# Designing a minibinder against a cyclic nucleotide-binding domain

The target was a cyclic nucleotide-binding domain-containing protein from an Acidimicrobiia bacterium.

Target sequence: MPTGDLTHIDHPLLEGLSEEHMRMIAGCAWGDRFEEGEYLFREGEIADRAYLISAGRLALELDGGQRGVIRISTIGAKEVAGFSWIFPPHRWGENGRVVEPVEATVLDGEALRKLKSADHSFGYELLKRFAVVMVTRLQSTRLQLLDVYGDHS

Starting binder: MIIDFLEFARLLEQALRYLLAIKEFFESSEEIPEDFKERFFILKEQFENLYKILMKALKENEDVSDEDLESVRELRKNAYNLFKEVIKRNQ

Predicted complex (target, then binder):
Amino acid sequence: MPTGDLTHIDHPLLEGLSEEHMRMIAGCAWGDRFEEGEYLFREGEIADRAYLISAGRLALELDGGQRGVIRISTIGAKEVAGFSWIFPPHRWGENGRVVEPVEATVLDGEALRKLKSADHSFGYELLKRFAVVMVTRLQSTRLQLLDVYGDHS
Amino acid sequence: MIIDFLEFARLLEQALRYLLAIKEFFESSEEIPEDFKERFFILKEQFENLYKILMKALKENEDVSDEDLESVRELRKNAYNLFKEVIKRNQ
Repeated sequence: MPTGDLTHIDHPLLEGLSEEHMRMIAGCAWGDRFEEGEYLFREGEIADRAYLISAGRLALELDGGQRGVIRISTIGAKEVAGFSWIFPPHRWGENGRVVEPVEATVLDGEALRKLKSADHSFGYELLKRFAVVMVTRLQSTRLQLLDVYGDHS
Repeated sequence: MIIDFLEFARLLEQALRYLLAIKEFFESSEEIPEDFKERFFILKEQFENLYKILMKALKENEDVSDEDLESVRELRKNAYNLFKEVIKRNQ
């Protein structure tokens, strides 16, 4: 059940939101806990959720065919999983498997899309925040690409 | 504007994940075909060029072009294809 209590949602994505926008988010959110080995999502499944991670660790994995699962990164506290709710076809592009018990605030992507369409001020603020998260993660992850092969410039 | 920017960023991030997976395979393997290495470096350079475009668009609060969107779609596709070829080789 979504809570109306704004003081219980302490995640960087939500910092600095107006009280009105925070109440709108809270109406689309709930807390949840996931145990080691659980999949929060699998590639190809309907992606109508975002996960604001408060604790634990989620591995992002790709299907390697006969070679099995390939772990491409991990994400943990203060990070976000789930950008696919924003764009059609709203399907996960990778697997998300819990490797350390995860506590997260879960956002209902369908509800967020409806709210975004009904309130353009909220929609702009929300998408801007997801853009900042996306860019920040891209910048940080990009450094991993440079570390070993930085001799090719 | 923000929708196209987000699509570009998402596709670029997806390409990055494939490139990192390829890099990990290269680091865990003793022998990598030279053509795979050459293709990887080309894709890495294309990634960097498109990354600069994204950062410029962010800094200047400007949209990305349809041409740029198509370029990042192609990068993502080519990175995925190389990734699949790389993991298939070591069977």

Nothing here was measured; every structure and every effect on binding is a prediction.

## Variant 1

Introduced into the starting design, L6Y, L19K, K23I and F25R produced a predicted loss in binding. In the binder's first helix, Tyr6 hydrogen-bonded to the backbone of target Phe83 but left Leu127 and Met134. Lys19 gave up the hydrophobic contact with target Leu145, and Ile23 could not keep lysine's hydrogen bond to the Gln144 backbone. Arg25 gained backbone hydrogen bonds but brought positive charge near target Arg67. Any of these costs could have contributed.

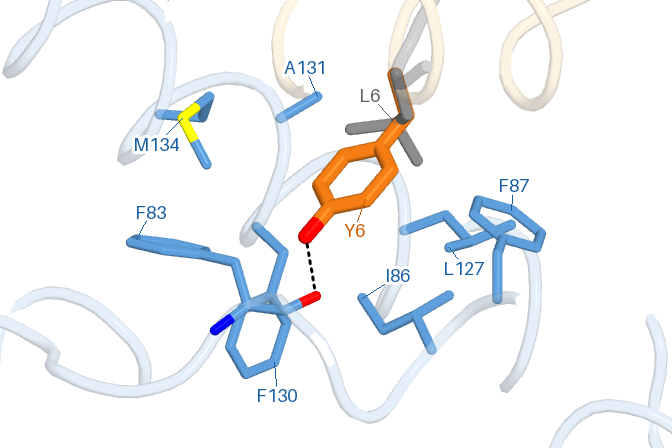
L6Y near target Phe83, Phe87, Leu127 and Met134, with the old side chain gray, the new one orange and target residues blue. Only one of the repeated predictions is pictured each time, with dashes for its possible hydrogen bonds; only those that persist from model to model count as bonds in the text.

## Variant 2

As far as predicted binding went, A9Y, E48Y, K84I and N90Q were strongly detrimental. Tyr9 reached target Met134, Val135 and Leu138, possibly crowding a site that had held only alanine. In the second helix, Tyr48 traded a salt bridge with target Arg142 for packing and a backbone hydrogen bond. Binder positions 84 and 90 had little contact either way. The contacts alone did not explain so large a loss.

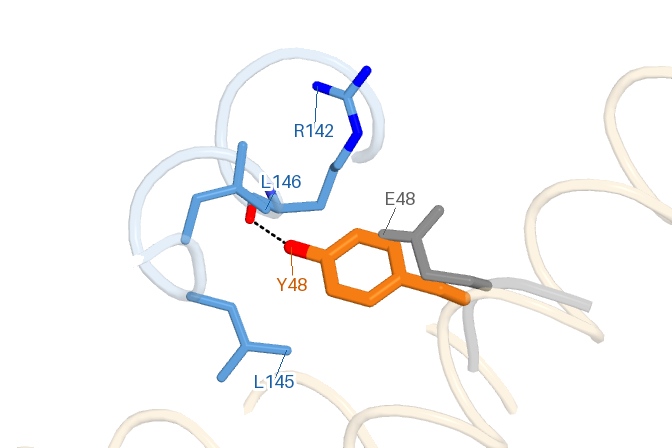
E48Y beside target Arg142, Leu145 and Leu146.

## Variant 3

With F5H, L6I, R17Q and Y51D, the binder was predicted to perform like the running best. His5 lost contact with target Ala131 and Val135, while Ile6 stayed in the hydrophobic patch around Phe87. Gln17 shed both a salt bridge with target Glu94 and an unfavorable approach to Arg137. Asp51 gave up tyrosine's packing but replaced binder Glu48 as the partner of target Arg142. Gains and losses may have cancelled.

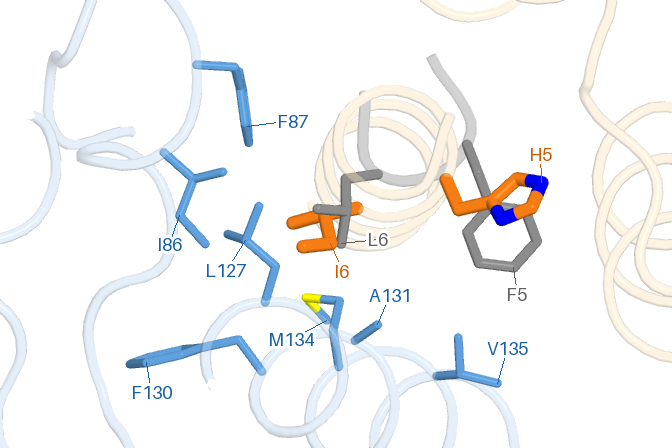
L6I and F5H near target Phe87, Leu127, Ala131 and Val135.

## Variant 4

The predicted consequence of L6Y, R17V and L20Q was weakened binding. Tyr6 again reached the backbone of target Phe83 and left Leu127. Val17 exchanged the Glu94 salt bridge for nonpolar contact with target Leu62 and Ile72, and polar Gln20 withdrew from Gln144 and Leu145. Both Tyr6 variants had fared worse, suggesting a poor fit for the ring, though neither isolated it.

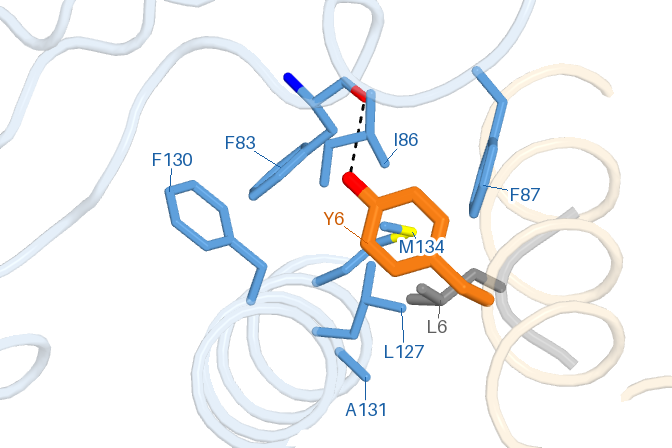
L6Y among target Phe83, Ile86, Phe87 and Leu127.

## Variant 5

After I2L, K23R and E48Y, the binder was expected to bind as before. Leu2 added contact with target Tyr124, and Arg23 kept the hydrogen bond to the Gln144 backbone. Tyr48 lost the Arg142 salt bridge, while binder Tyr51 gained a hydrogen bond to that arginine. E48Y was thus tolerable here, and probably not the sole cause of the loss in variant 2.

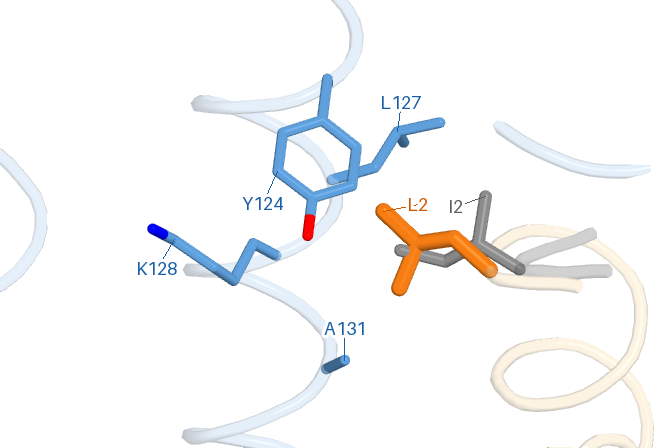
I2L beside target Tyr124, Leu127 and Lys128.

## Variant 6

Together, F5W, L20V, A21F and F26Y left the modelled binder no more or less sticky toward the target. Trp5 lost phenylalanine's contacts, and the shorter Val20 kept target Gln144 but not Leu145. Phe21 reached Ile70 on a target strand, perhaps compensating, while Tyr26 stayed outside the interface. Binder Phe5 appeared dispensable, having now been replaced twice without net cost.

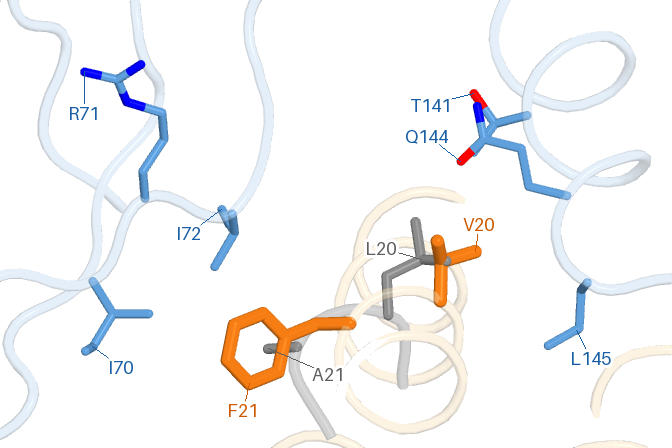
L20V and A21F near target Ile70, Ile72, Gln144 and Leu145.

## Variant 7

Introduced into the running best, E24K produced a predicted gain in binding. Glu24, late in the binder's first helix, had made no lasting contact, whereas Lys24 lay against target Ile72. Lysine's long hydrocarbon stem can cover a nonpolar side chain while its charge stays in water, which may explain the benefit. This single mutation was carried forward.

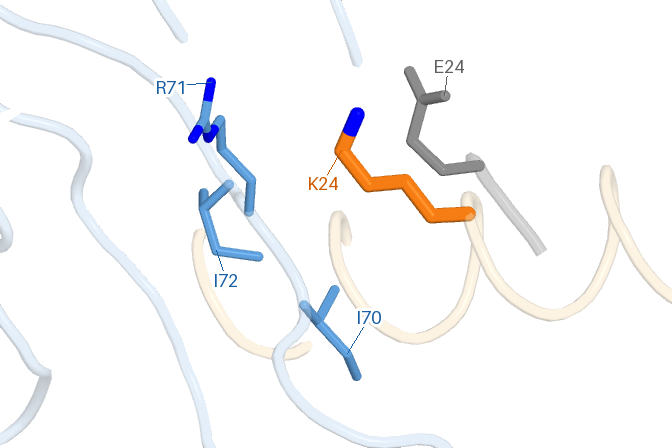
E24K beside target Ile70, Arg71 and Ile72.

## Variant 8

For predicted binding, S29E was neutral and was not kept. In the loop after the binder's first helix, a hydrogen bond to target Arg67 became a salt bridge. Exposed charges are already well solvated, so pairing them may have added little.

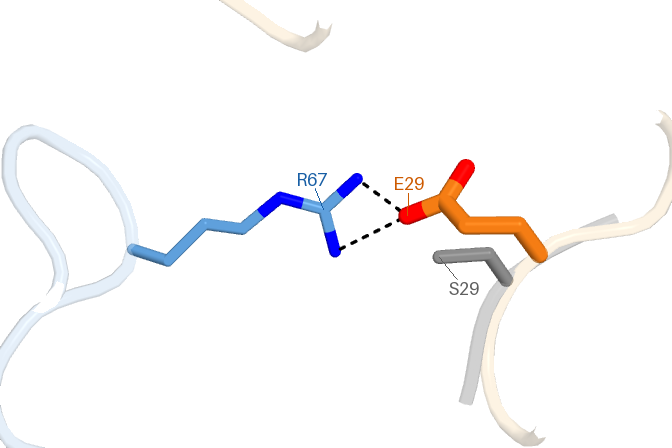
S29E beside target Arg67.

## Variant 9

Carrying L16Q, L19R and M55V, the binder was predicted to underperform the running best. Leu16 had nestled among target Leu138, Thr141, Arg142 and Leu145; Gln16 kept only Thr141 and Leu145. Arg19 still touched Leu145, but binder Phe40 and Lys44 no longer did, and Val55 lost target Val135 and Gln139. Thinner hydrophobic coverage along this target helix was a plausible cause.

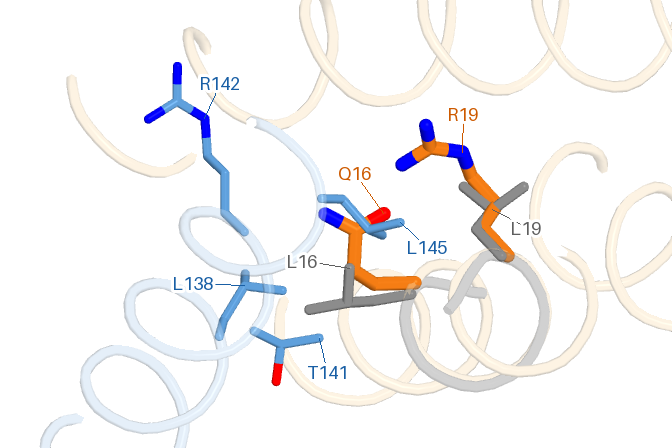
L16Q and L19R near target Leu138, Thr141, Arg142 and Leu145.

## Variant 10

L6Q, R17K, F26L and Y51V resulted in greatly weakened predicted binding. Gln6 hydrogen-bonded to the backbone of target Leu127 but placed an amide in a nonpolar patch, and binder Ile2 lost its hold on Leu127 and Lys128. Lys17 kept the Glu94 salt bridge, Val51 lost target Gln139, and Leu26 made no contact. Disruption around the start of the first helix may have mattered most.

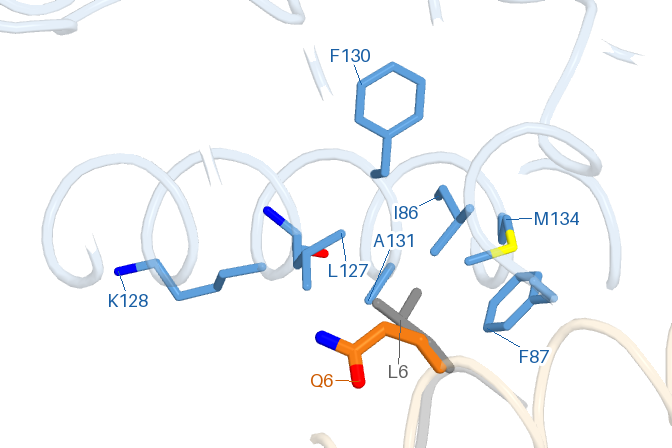
L6Q among target Phe87, Leu127, Ala131 and Met134.

## Variant 11

After L6G, L16Y and N90E, the binder was expected to bind far more loosely. Gly6 only grazed target Phe87 and Met134, and glycine also tends to destabilize helices. Tyr16 kept leucine's partners and hydrogen-bonded to the Thr141 backbone, but binder Glu13 and Leu20 lost target Leu138 and Leu145, respectively, hinting at crowding. A new salt bridge from Glu90 to target Arg67 did not rescue the combination.

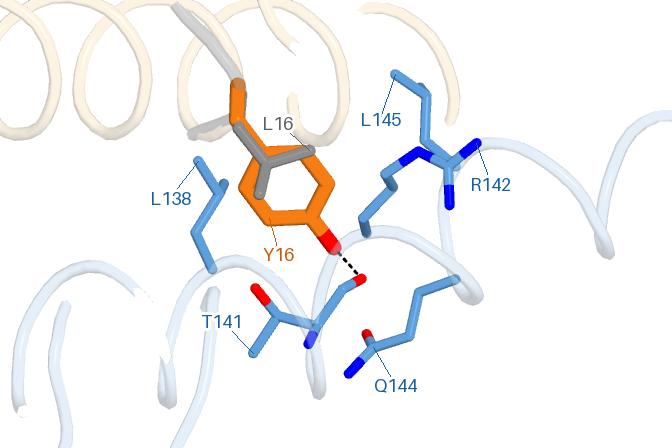
L16Y among target Leu138, Thr141, Arg142 and Leu145.

## Variant 12

In the prediction, L19F, E38Y, E48G and Q91A made the binder neither more nor less sticky. Phe19 maintained contact with target Leu145, Ala91 still met Gln66, and Tyr38 stayed clear of the target. Gly48 abandoned the Arg142 salt bridge, again suggesting that this ion pair was not essential.

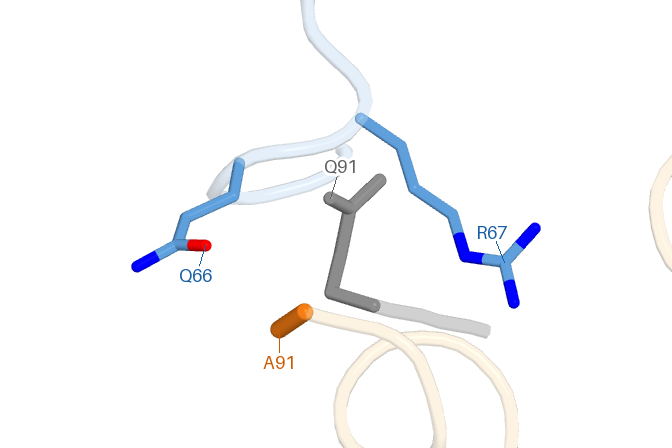
Q91A near target Gln66 and Arg67.

## Variant 13

Added to the running best, L19I, F47Y and M55I produced a computed loss in binding. Ile19 still met target Leu145, although binder Phe40 no longer did. Tyr47 lost Leu138, and Ile55 only brushed Val135 and Gln139. Even conservative substitutions, adding a hydroxyl or changing branching, appeared to loosen the fit against this target helix.

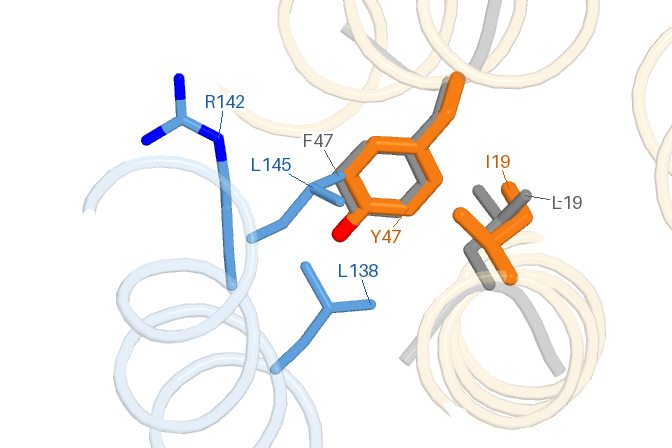
F47Y and L19I near target Leu138, Arg142 and Leu145.

## Variant 14

As far as predicted binding went, E7L, R17A and L20I were beneficial, and all were carried forward. Leu7 offered target Phe87 a nonpolar partner in place of a charged one. Ala17 gave up the Glu94 salt bridge and touched target Ile72. Ile20 kept Ile72 and Gln144 but released Leu145, whose backbone gained a hydrogen bond from binder Lys44. A less charged face may have suited this surface, though no mutation could be credited alone.

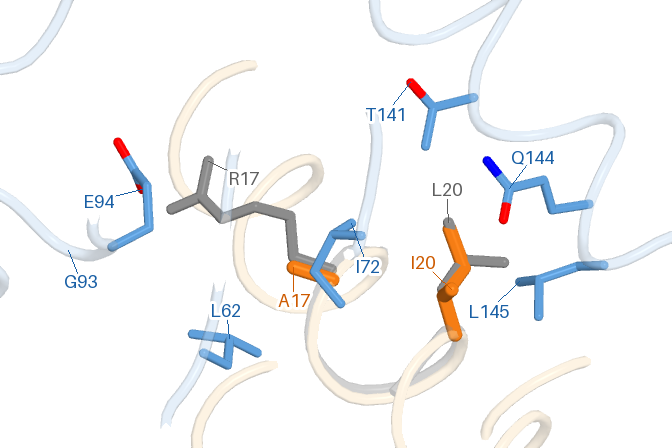
L20I and R17A near target Ile72, Glu94, Gln144 and Leu145.

## Variant 15

With I3W, L6A, A9V and E13N, the binder was predicted to outperform the running best, and it took over that role. Ile3 had touched only target Leu127; Trp3 also spread across Ile86, Phe87 and Pro88. The smaller Ala6 kept Phe87 and Leu127, while Val9 settled against Met134 and Val135. Asn13 exchanged a salt bridge with target Arg137 for a hydrogen bond to the Met134 backbone and contact with Leu138. Bulk at binder positions 3 and 9 probably covered for the shrinkage at 6, with alanine still supporting the helix.

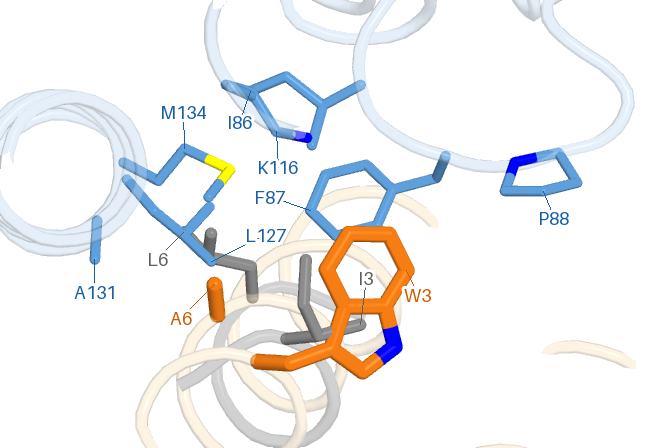
L6A and I3W near target Ile86, Phe87, Pro88 and Leu127.

## Variant 16

The predicted consequence of I2L was preserved binding, and Ile2 stayed. Both isomers rested against target Tyr124, Leu127 and Lys128, so branching seemed unimportant at this end of the binder's helix.

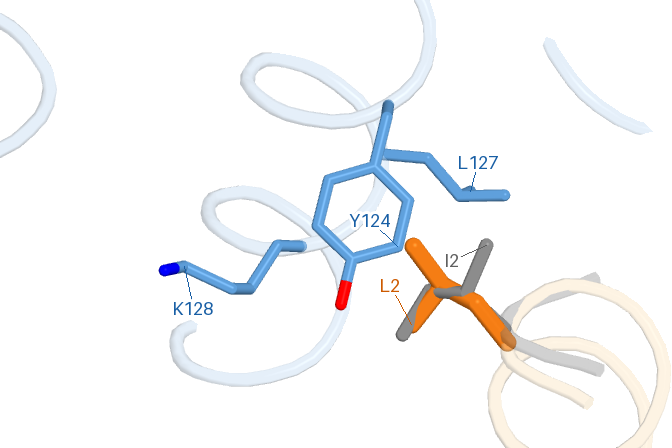
I2L against target Tyr124, Leu127 and Lys128.

## Variant 17

After Q91N, the binder was expected to bind as before, and the mutation was not kept. At the binder's C-terminus, the shorter amide lost a hydrogen bond to target Gln66 but still touched it. That peripheral bond apparently contributed little.

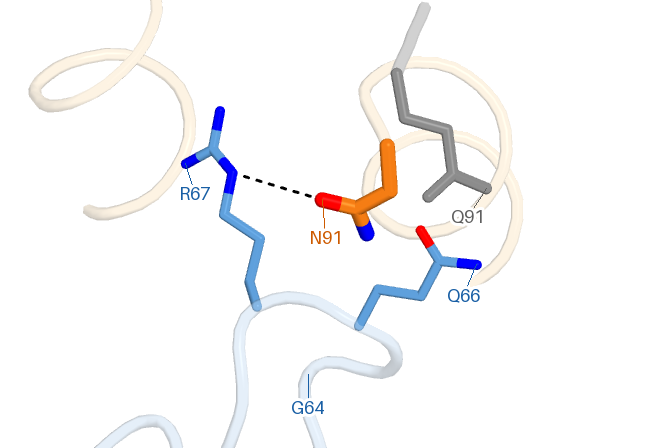
Q91N near target Gly64, Gln66 and Arg67.

## Variant 18

Together, L16F, F41Y, K44N and E48I rendered the modelled binder less sticky toward the target. Phe16 kept leucine's partners, and Tyr41 only skimmed target Val148 and Tyr149. Asn44 replaced side-chain contact with target Leu145 by a backbone hydrogen bond, and Ile48 traded the Arg142 salt bridge for Leu146. Binder Lys23 and Phe40 also lost Leu145, so poorer enclosure of that leucine may explain the decline.

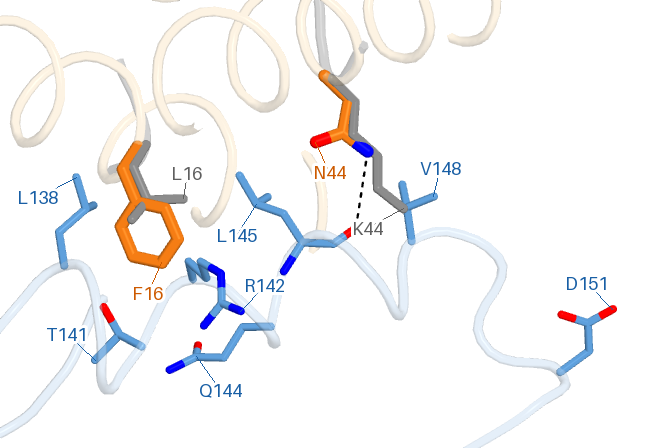
L16F and K44N near target Leu138, Thr141, Arg142 and Leu145.

## The best design

Variant 15 was the best overall, with a confidently modelled interface and far better predicted binding than the start. It carried I3W, L6A, E7L, A9V, E13N, R17A, L20I and E24K, all in the first helix.

Final binder: MIWDFALFVRLLNQALAYLIAIKKFFESSEEIPEDFKERFFILKEQFENLYKILMKALKENEDVSDEDLESVRELRKNAYNLFKEVIKRNQ

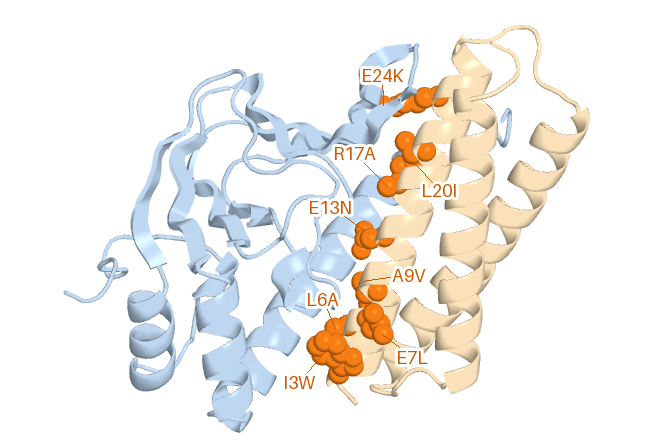
The final complex, with the target pale blue, the binder pale orange and side chains that differ from the start as orange spheres.

## What this target wants

The predictions favored nonpolar coverage of the target patch around Phe87, Leu127 and Met134. The binder supplied isoleucine or leucine at position 2, with Trp3, Ala6, Leu7 and Val9 beside it and a neutral Asn13 bonding to the target backbone. Variants with tyrosine, glutamine or glycine at 6, or tyrosine at 9, all fared worse, although always alongside other mutations.

Along target Leu138, Arg142 and Leu145, the predictions favored retaining binder Leu16, Leu19, Phe47 and Tyr51, with Phe40 and Lys44 helping to enclose Leu145. Every variant replacing Leu16, whether with a polar or an aromatic side chain, lost ground. Position 19 tolerated phenylalanine, but variants with a positive charge or isoleucine there did poorly.

Near target Ile70 and Ile72, the preferred binder had a small Ala17, an aliphatic Ile20 and Lys24, the only mutation shown to improve predicted binding by itself. Salt bridges to target Glu94, Arg137 and Arg142 appeared expendable, and adding one to Arg67 brought no predicted gain. Overall, the predictions favored well-fitted hydrophobic contact, and disfavored giving it up for extra hydrogen bonds or ion pairs.